Engineer: The binder covers a proline- and phenylalanine-bearing loop and a neighbouring helical face, where aromatic and charged side chains mix. That surface belongs to the CP-type G domain of mitochondrial Genetic interactor of prohibitins 3, from Zygosaccharomyces rouxii.

Target: TDVLEKIPRGSNILHVVPLPEFPFHFEKSLLEVPHFNTSLLLTKGDQLANDKNTLQRRSLVFFKDFLKYQLGIISNKTVAVSGLKNWNIQSAYAAMNANSYLVGDANVGKSTLINSVMQRYLGYKIHTDRKGQIVTNEPSVKDLKNIKHFFKNQFAGVSHIPNMTRNLQGYRVGDKFIYDLPGFTTN

Starting minibinder, 86 residues: NEEEEFEKFLEEMRKKVKDSGAKSLDEVKKAVFQLLFKYFIKEEDDDDDDDDDDDDDDDEEFRERRKFMIRLYEELIEEWEEEERQ

The predicted pose of the binder on its target:
């Protein structure tokens, strides 16, 4: 909870939960904080559904009914994706805005999702200067012509060390800003 | 009918949860949810769905099937909690 205090009030929270591990890694209280706009991002959907249509049309409907009838949660946006297969990345992007925070345990698929979004929408890491002001590197026209090469240098790192986070890593994707919140753990 | 089908599924799911090796409430919740979730998807793998999909939220048959599955979840969790109190 103390890491959540670092998030400005009114921020857009994307609670990242791996669908094959549900209800592990799910923190219901995040959906109940009135000063956040919280959505669920269900990751690793390719491990349970055979294709993206099944994931989007059947699996998500069942999950939403479960939230409603078992947990009393009826108003939160929920998106099911596969970062590995690039399923429904447009829906994940649509859930983001200019002040979005990815909140979830280590190894729930945040980096894979971030990389899929950045690759699809030409995103890049946000850097800070000595004064703490955010500085970004925008791709040149030449970089856009060789897009895979440019964005390989922008990809988020993958960490398999649980709860090891140090600094807030941000990403710019179009007009949206996405931050990977460090240090969050579910109870 | 419906009650006999419910009891039959309930018994089948008890066995599968026991065979999963779950030993804590959280593990049982995961096992039950994942089994029921996969069962719901398996029934969707019948070949007729690709061209005729309506909004499944509004289809009475699918709503009743989802309610049936959620009822199974509730019963299995309550049974496990009761056994734990013993």
């Amino acid at each position: 909870t103390d890491v959540l205090e670092k998030i400005p009030r009114g921020s857009n929270i994307l609670h990242v939960v791996p669908l094959p591990e549900f209800p592990f890694h799910f923190e219901k209280s995040l959906l109940e904080v009135p000063h956040f706009n919280t959505s669920l991002l269900l990751t690793k959907g390719d491990q349970l559904a055979n294709d993206k249509n099944t994931l989007q049309r059947r699996s998500l409907v069942f999950f939403k009914d479960f939230l409603k009838y078992q947990l009393g949660i009826i108003s939160n946006k929920t998106v099911a994706v596969s970062g590995l297969k690039n399923w429904n990345i447009q829906s994940a992007y649509a859930a983001m805005n200019a002040n979005s925070y990815l909140v979830g345990d280590a190894n729930v698929g945040k980096s894979t999702l971030i990389n899929s979004v950045m690759q699809r929408y030409l995103g890049y890491k946000i850097h800070t200067d000595r004064k703490g002001q955010i500085v970004t590197n925008e791709p040149s026209v030449k970089d856009l012509k060789n897009i895979k090469h440019f964005f390989k240098n922008q990809f988020a790192g993958v960490s398999h060390i649980p709860n090891m986070t140090r600094n807030l890593q941000g990403y710019r994707v179009g007009d949206k800003f996405i931050y990977d919140l460090p240090g969050f753990t579910t109870n | 009918n419906e009650e006999e089908e419910f009891e039959k599924f309930l018994e089948e799911m008890r066995k599968k949860v026991k065979d999963s090796g779950a030993k804590s409430l959280d593990e049982v919740k995961k096992a039950v949810f994942q089994l029921l979730f996969k069962y719901f998807i398996k029934e969707e793998d019948d070949d007729d769905d690709d061209d005729d999909d309506d909004d499944d939220d509004d289809d009475e048959e699918f709503r009743e099937r989802r309610k049936f599955m959620i009822r199974l979840y509730e019963e299995l969790i309550e049974e496990w909690e009761e056994e734990e109190r013993q």

Analyst: Every structure and binding change here is computed by a model, not measured. We compare each mutant with the best design so far.

Engineer: Evaluate F37H, in binder helix 2: better binder, worse, or equivalent?

Analyst: Equivalent, by prediction. Phenylalanine rests against target L19, L48, S59 and F62. Histidine loses L19 but keeps the rest and hydrogen-bonds to S59, perhaps an even trade. F37 stays.

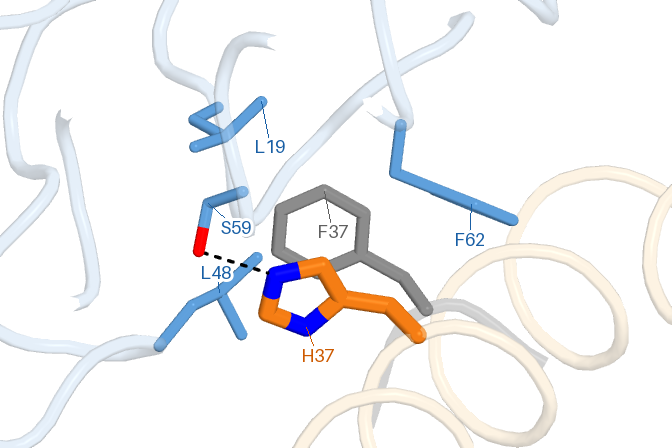
F37H with target L19, L48, S59 and F62; in close-ups the old side chain is gray, the new orange and the target's residues blue. Throughout, dashed lines are the polar contacts of just the one model drawn; only those that persist from model to model count as bonds in the text.

Engineer: Is binding better after F40D, in the same helix?

Analyst: Not better; it's predicted to be unchanged. Aspartate gives up packing on target F62 for a salt bridge with target R58, while binder L36 settles against that F62. These may offset the lost ring. F40 stays.

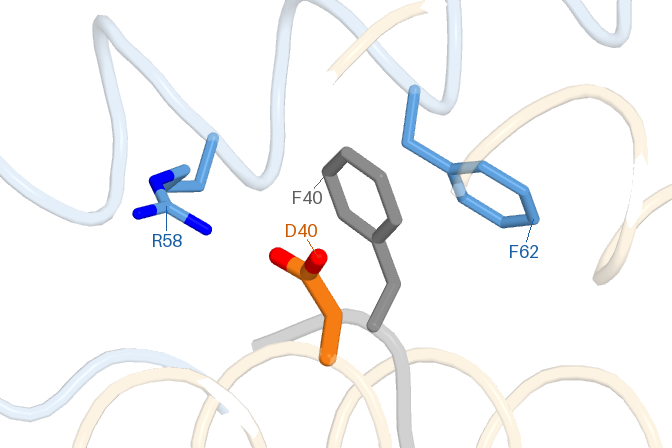
F40D with target R58 and F62.

Engineer: Would you keep K29E, also in helix 2, or drop it?

Analyst: Drop it; predicted binding suffers badly. Lysine only grazes target P23, yet with glutamate the model finds no convincing way to dock the binder. Repulsion from target E21 in that loop is possible, but the contacts don't establish it.

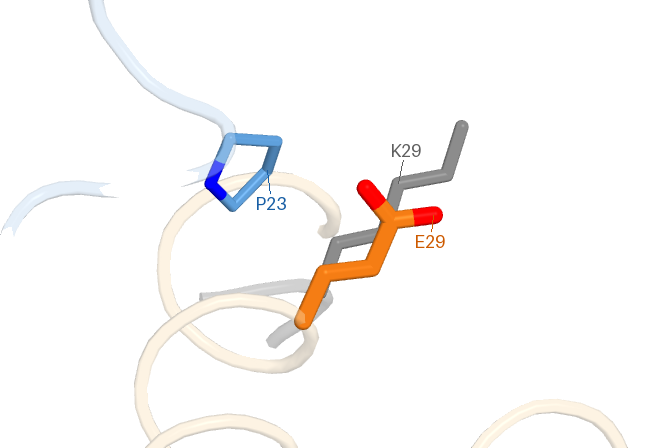
K29E with target P23.

Engineer: Evaluate D45Y, in the binder's acidic loop.

Analyst: Equivalent in the model. Aspartate's hydrogen bond to target N50 disappears and tyrosine finds no lasting partner, so that bond seems dispensable. The swap isn't carried forward.

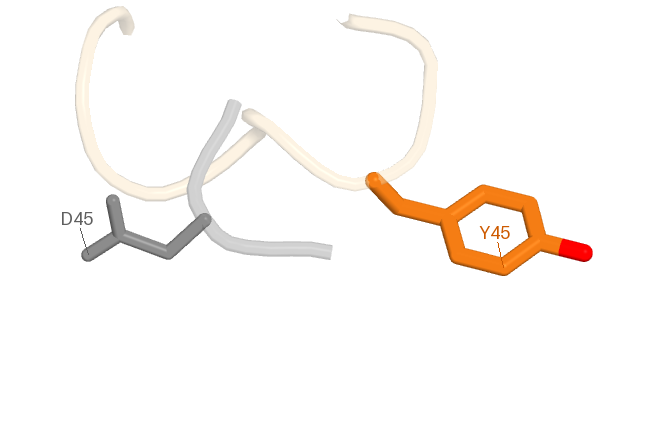
D45Y, with the old binder laid onto the new pose and no target residue close enough to draw.

Engineer: Does K30W, in helix 2, improve binding?

Analyst: No, it's predicted to be far worse. Lysine lies along target E21, P23 and F24 and forms a salt bridge with E21. Tryptophan leaves no reliable docked arrangement, plausibly because a bulky, neutral ring can't replace a flexible, positive chain.

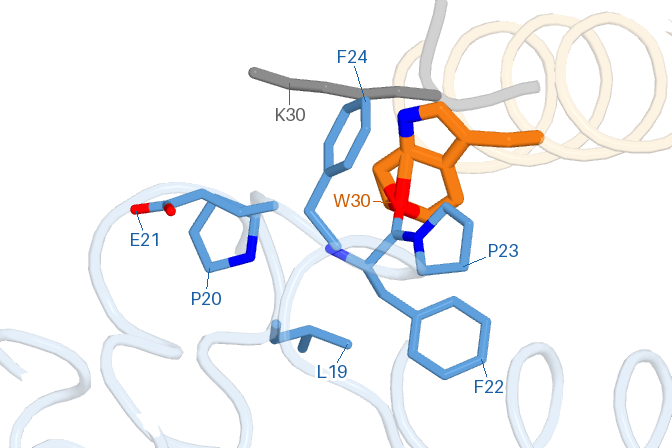
K30W with the target loop from L19 to F24.

Engineer: Keep or drop K29L?

Analyst: Drop it; expected binding suffers. Leucine packs more closely on target P23, while binder K30 loses P23 and binder Q34 loses some hold on target L19 and P20. Those losses also accompany the neutral F37H and F40D, so they're a poor explanation. Lysine's charge may matter, since removing it hurts and reversing it hurts more.

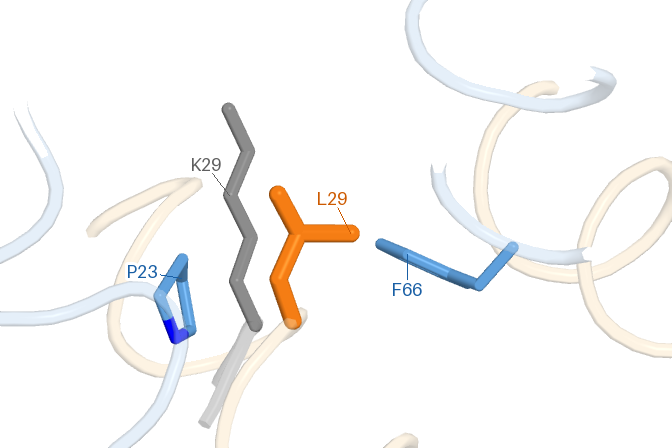
K29L with target P23 and F66.

Engineer: How about K67M, in binder helix 3: better, worse, or equivalent?

Analyst: A far better binder, the model predicts. Lysine has no stable target partner, whereas methionine packs on target Y69. A flexible, nonpolar chain probably covers that ring without the cost of burying a charge. This becomes the best design so far.

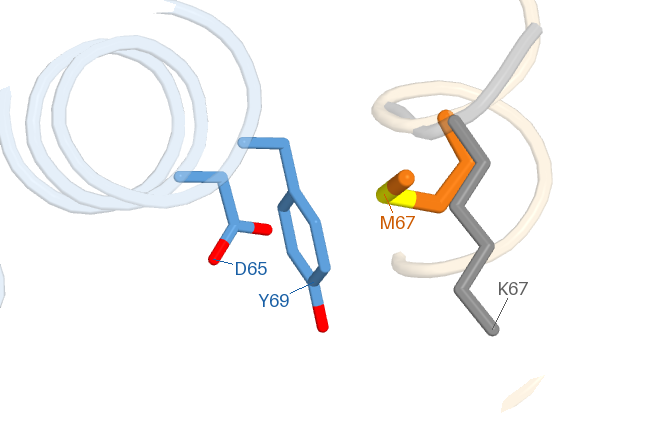
K67M with target D65 and Y69.

Engineer: Is binding better after R66F, next door?

Analyst: No, computed binding is far worse. Arginine packs on target V61, F62 and D65 and pairs with D65's charge. Phenylalanine reaches target F66 and Y69 but loses V61 and the salt bridge. It likely leaves D65 covered without a countercharge. R66 stays.

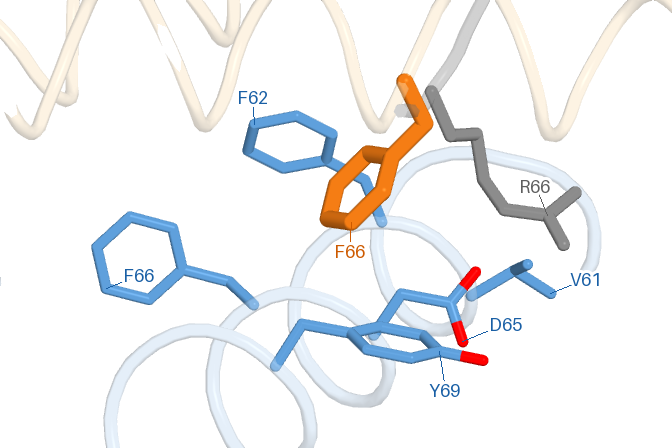
R66F with target V61, F62, D65, F66 and Y69.

Engineer: Would you keep E83K, near the end of helix 3?

Analyst: Either way; predicted binding doesn't shift. Neither residue makes lasting contact with the target, which probably explains why the charge reversal goes unnoticed. E83 stays.

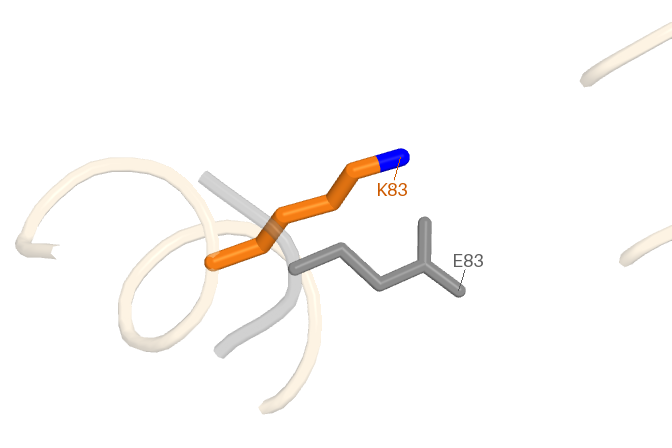
E83K, with no target residue close enough to draw.

Engineer: Evaluate D54E, in the acidic loop.

Analyst: Equivalent, as modelled. Both acids merely brush target R57, and the extra length gains nothing. D54 stays.

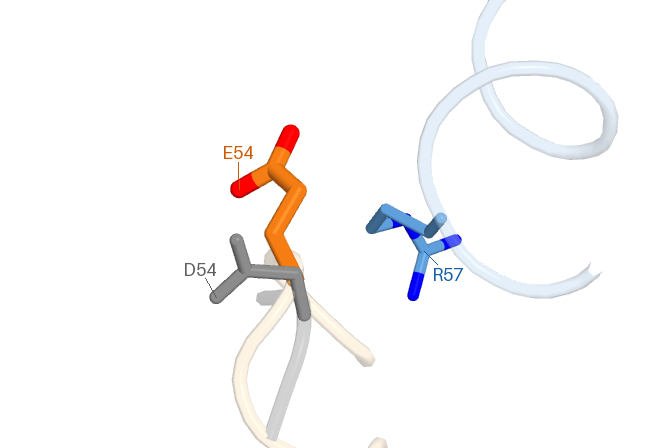
D54E with target R57.

Engineer: Is binding better after F40Y?

Analyst: Better, yes, by prediction. Tyrosine keeps the packing on target F62 and adds target R58, while binder I70 picks up target F66. A ring with a polar tip may suit both aromatic and arginine neighbours, where aspartate engages only the arginine. Y40 joins M67 in the best design so far.

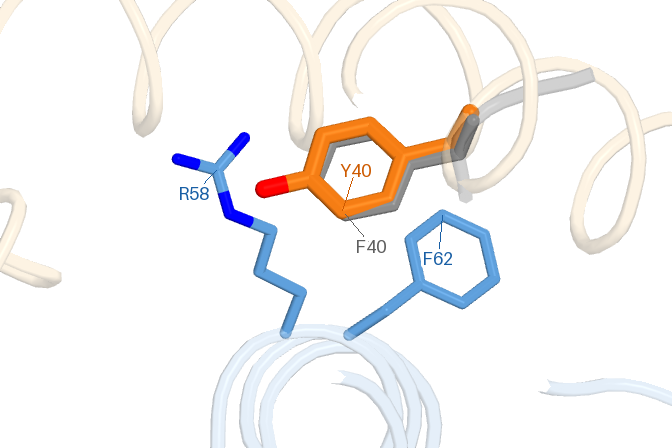
F40Y with target R58 and F62.

Engineer: Keep or drop D26L and F37M in helix 2, together with I70F in helix 3?

Analyst: Keep them; predicted binding improves. Leucine adds target P23 to aspartate's contact with F24. Methionine holds target L48, S59 and F62 but lets go of L19. Phenylalanine keeps isoleucine's contacts with target D65, F66 and Q70 and adds F62 and Y69. Broader nonpolar coverage is a plausible reason, though no single swap can take the credit. All three carry forward.

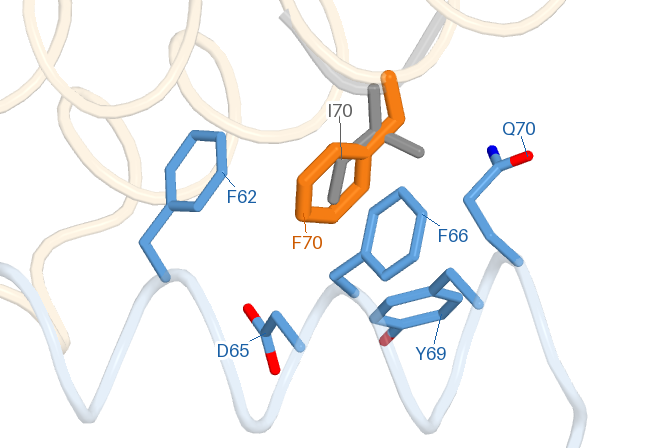
I70F with target F62, D65, F66, Y69 and Q70.

Engineer: Evaluate F70P.

Analyst: A far worse binder in the model. The ring's packing across the target helix vanishes, leaving a backbone hydrogen bond to target Q70, and binder M37 and I41 lose target L48. Proline may also distort helix 3. F70 stays.

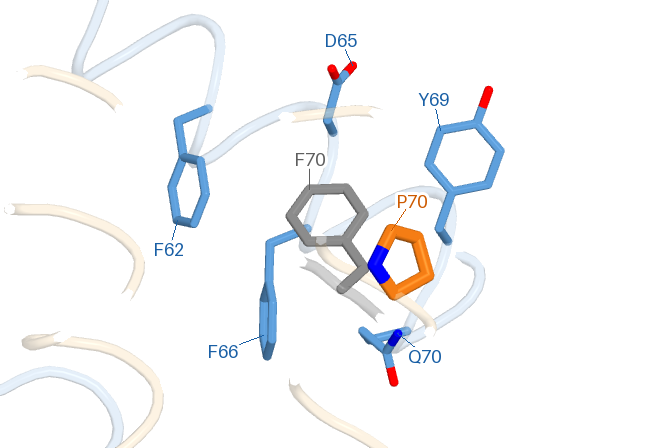
F70P with target F62, D65, F66, Y69 and Q70.

Engineer: Is binding better with K30R in helix 2, D48E in the loop and M69L in helix 3?

Analyst: Not better; the prediction is unchanged. Arginine keeps lysine's packing on target E21, P23 and F24 and forms a salt bridge with E21, which lysine lacks in the current design. Neither acid at binder position 48 engages the target, and leucine meets target F62 as methionine does. The chemistry is largely conserved, and none carries forward.

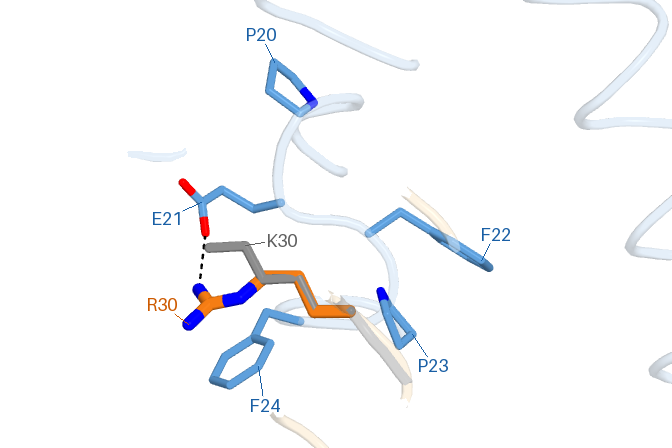
K30R with target P20, E21, F22, P23 and F24.

Engineer: Would you keep the mutant combining K29R, the loop swap D57L and F70W?

Analyst: Drop it; computed binding suffers badly. Arginine only skims target P23, where lysine now packs. Leucine loses aspartate's salt bridge to target R58 and its packing on R58 and V61. Tryptophan keeps most of phenylalanine's partners but loses target Q70. The missing charge pair and the larger ring are both suspects, and we can't separate the swaps.

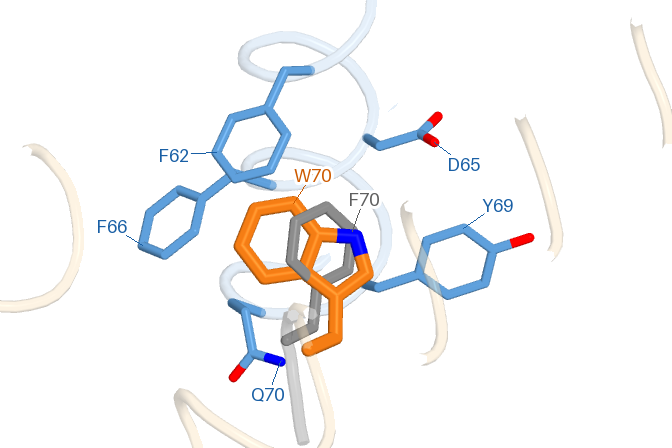
F70W with target F62, D65, F66, Y69 and Q70.

Engineer: L36A, in helix 2: better, worse, or equivalent?

Analyst: Predicted to be equivalent. Both side chains make only glancing contact with target F62. A backbone hydrogen bond between binder Y40 and target R58 goes, while binder E74 gains a hydrogen bond to target Q70. Leucine's bulk seems unnecessary for the interface, but L36 stays.

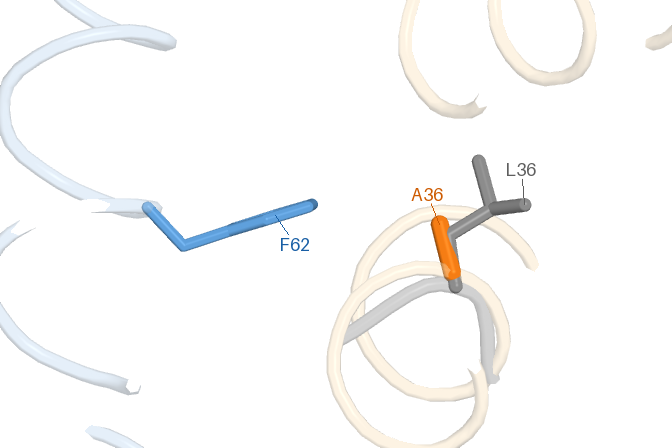
L36A with target F62.

Engineer: Is binding better after F62H, F70Y and Y73F, all in binder helix 3?

Analyst: Not better; unchanged in the model. Binder position 62 hardly reaches target R58 with either ring. Tyrosine at 70 keeps phenylalanine's packing and adds hydrogen bonds to the backbone of target F62 and F66. Position 73 rests on target F66 with or without its hydroxyl. The added bonds bring no net gain in this combination, so the set isn't retained.

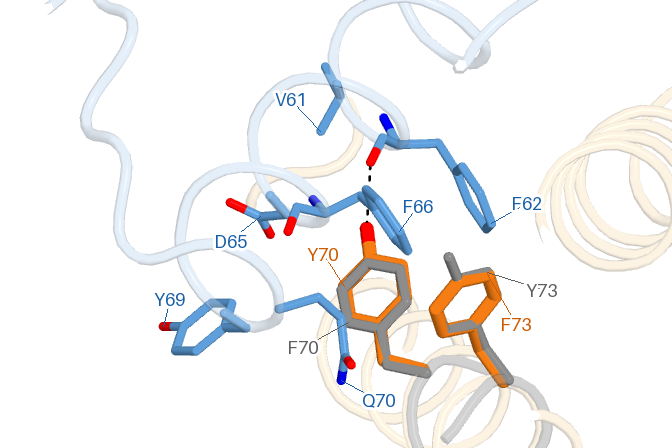
F70Y and Y73F with target V61, F62, D65, F66, Y69 and Q70.

Engineer: Which design comes out best overall?

Analyst: The one carrying D26L, F37M, F40Y, K67M and I70F. It's predicted to bind far better than the start, with a confidently modelled interface.

Final sequence: NEEEEFEKFLEEMRKKVKDSGAKSLLEVKKAVFQLLMKYYIKEEDDDDDDDDDDDDDDDEEFRERRMFMFRLYEELIEEWEEEERQ

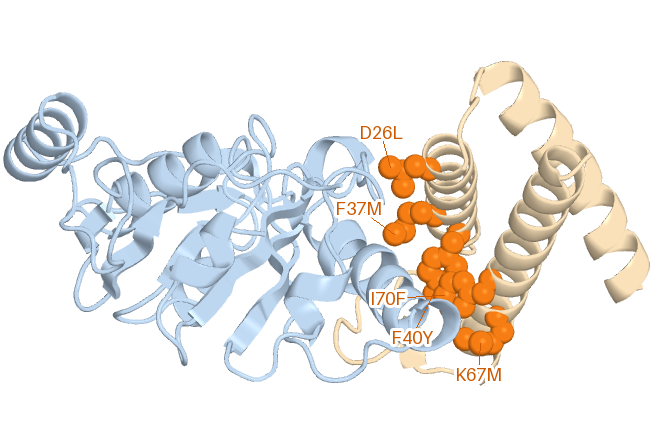
The whole final complex, with the target pale blue, the binder pale orange and side chains that differ from the start as orange spheres.

Engineer: What does this target want from a binder?

Analyst: The predictions favor nonpolar coverage of its aromatic face, bordered by matched charges. The clearest gains are methionine at binder 67 against target Y69 and tyrosine at binder 40 against target R58 and F62. Binder F70 spans the target helix, while L26 and M37, favored only as a group with it, cover target P23 and F24, and L48 and F62, respectively. Binder F33 sits among the target's phenylalanines and Q34 hydrogen-bonds to its loop backbone, though neither is varied here.

At the borders, the model favors lysine at binder 29, a long positive side chain at 30 beside target E21, and arginine at 66 facing target D65. An acid at binder 57 opposite target R58 looks worth keeping, on weaker evidence. The swaps at binder 36, 45, 54 and 83 make little predicted difference. Avoid glutamate or leucine at 29, proline at 70, and aromatic rings in place of the charges at 30 and 66.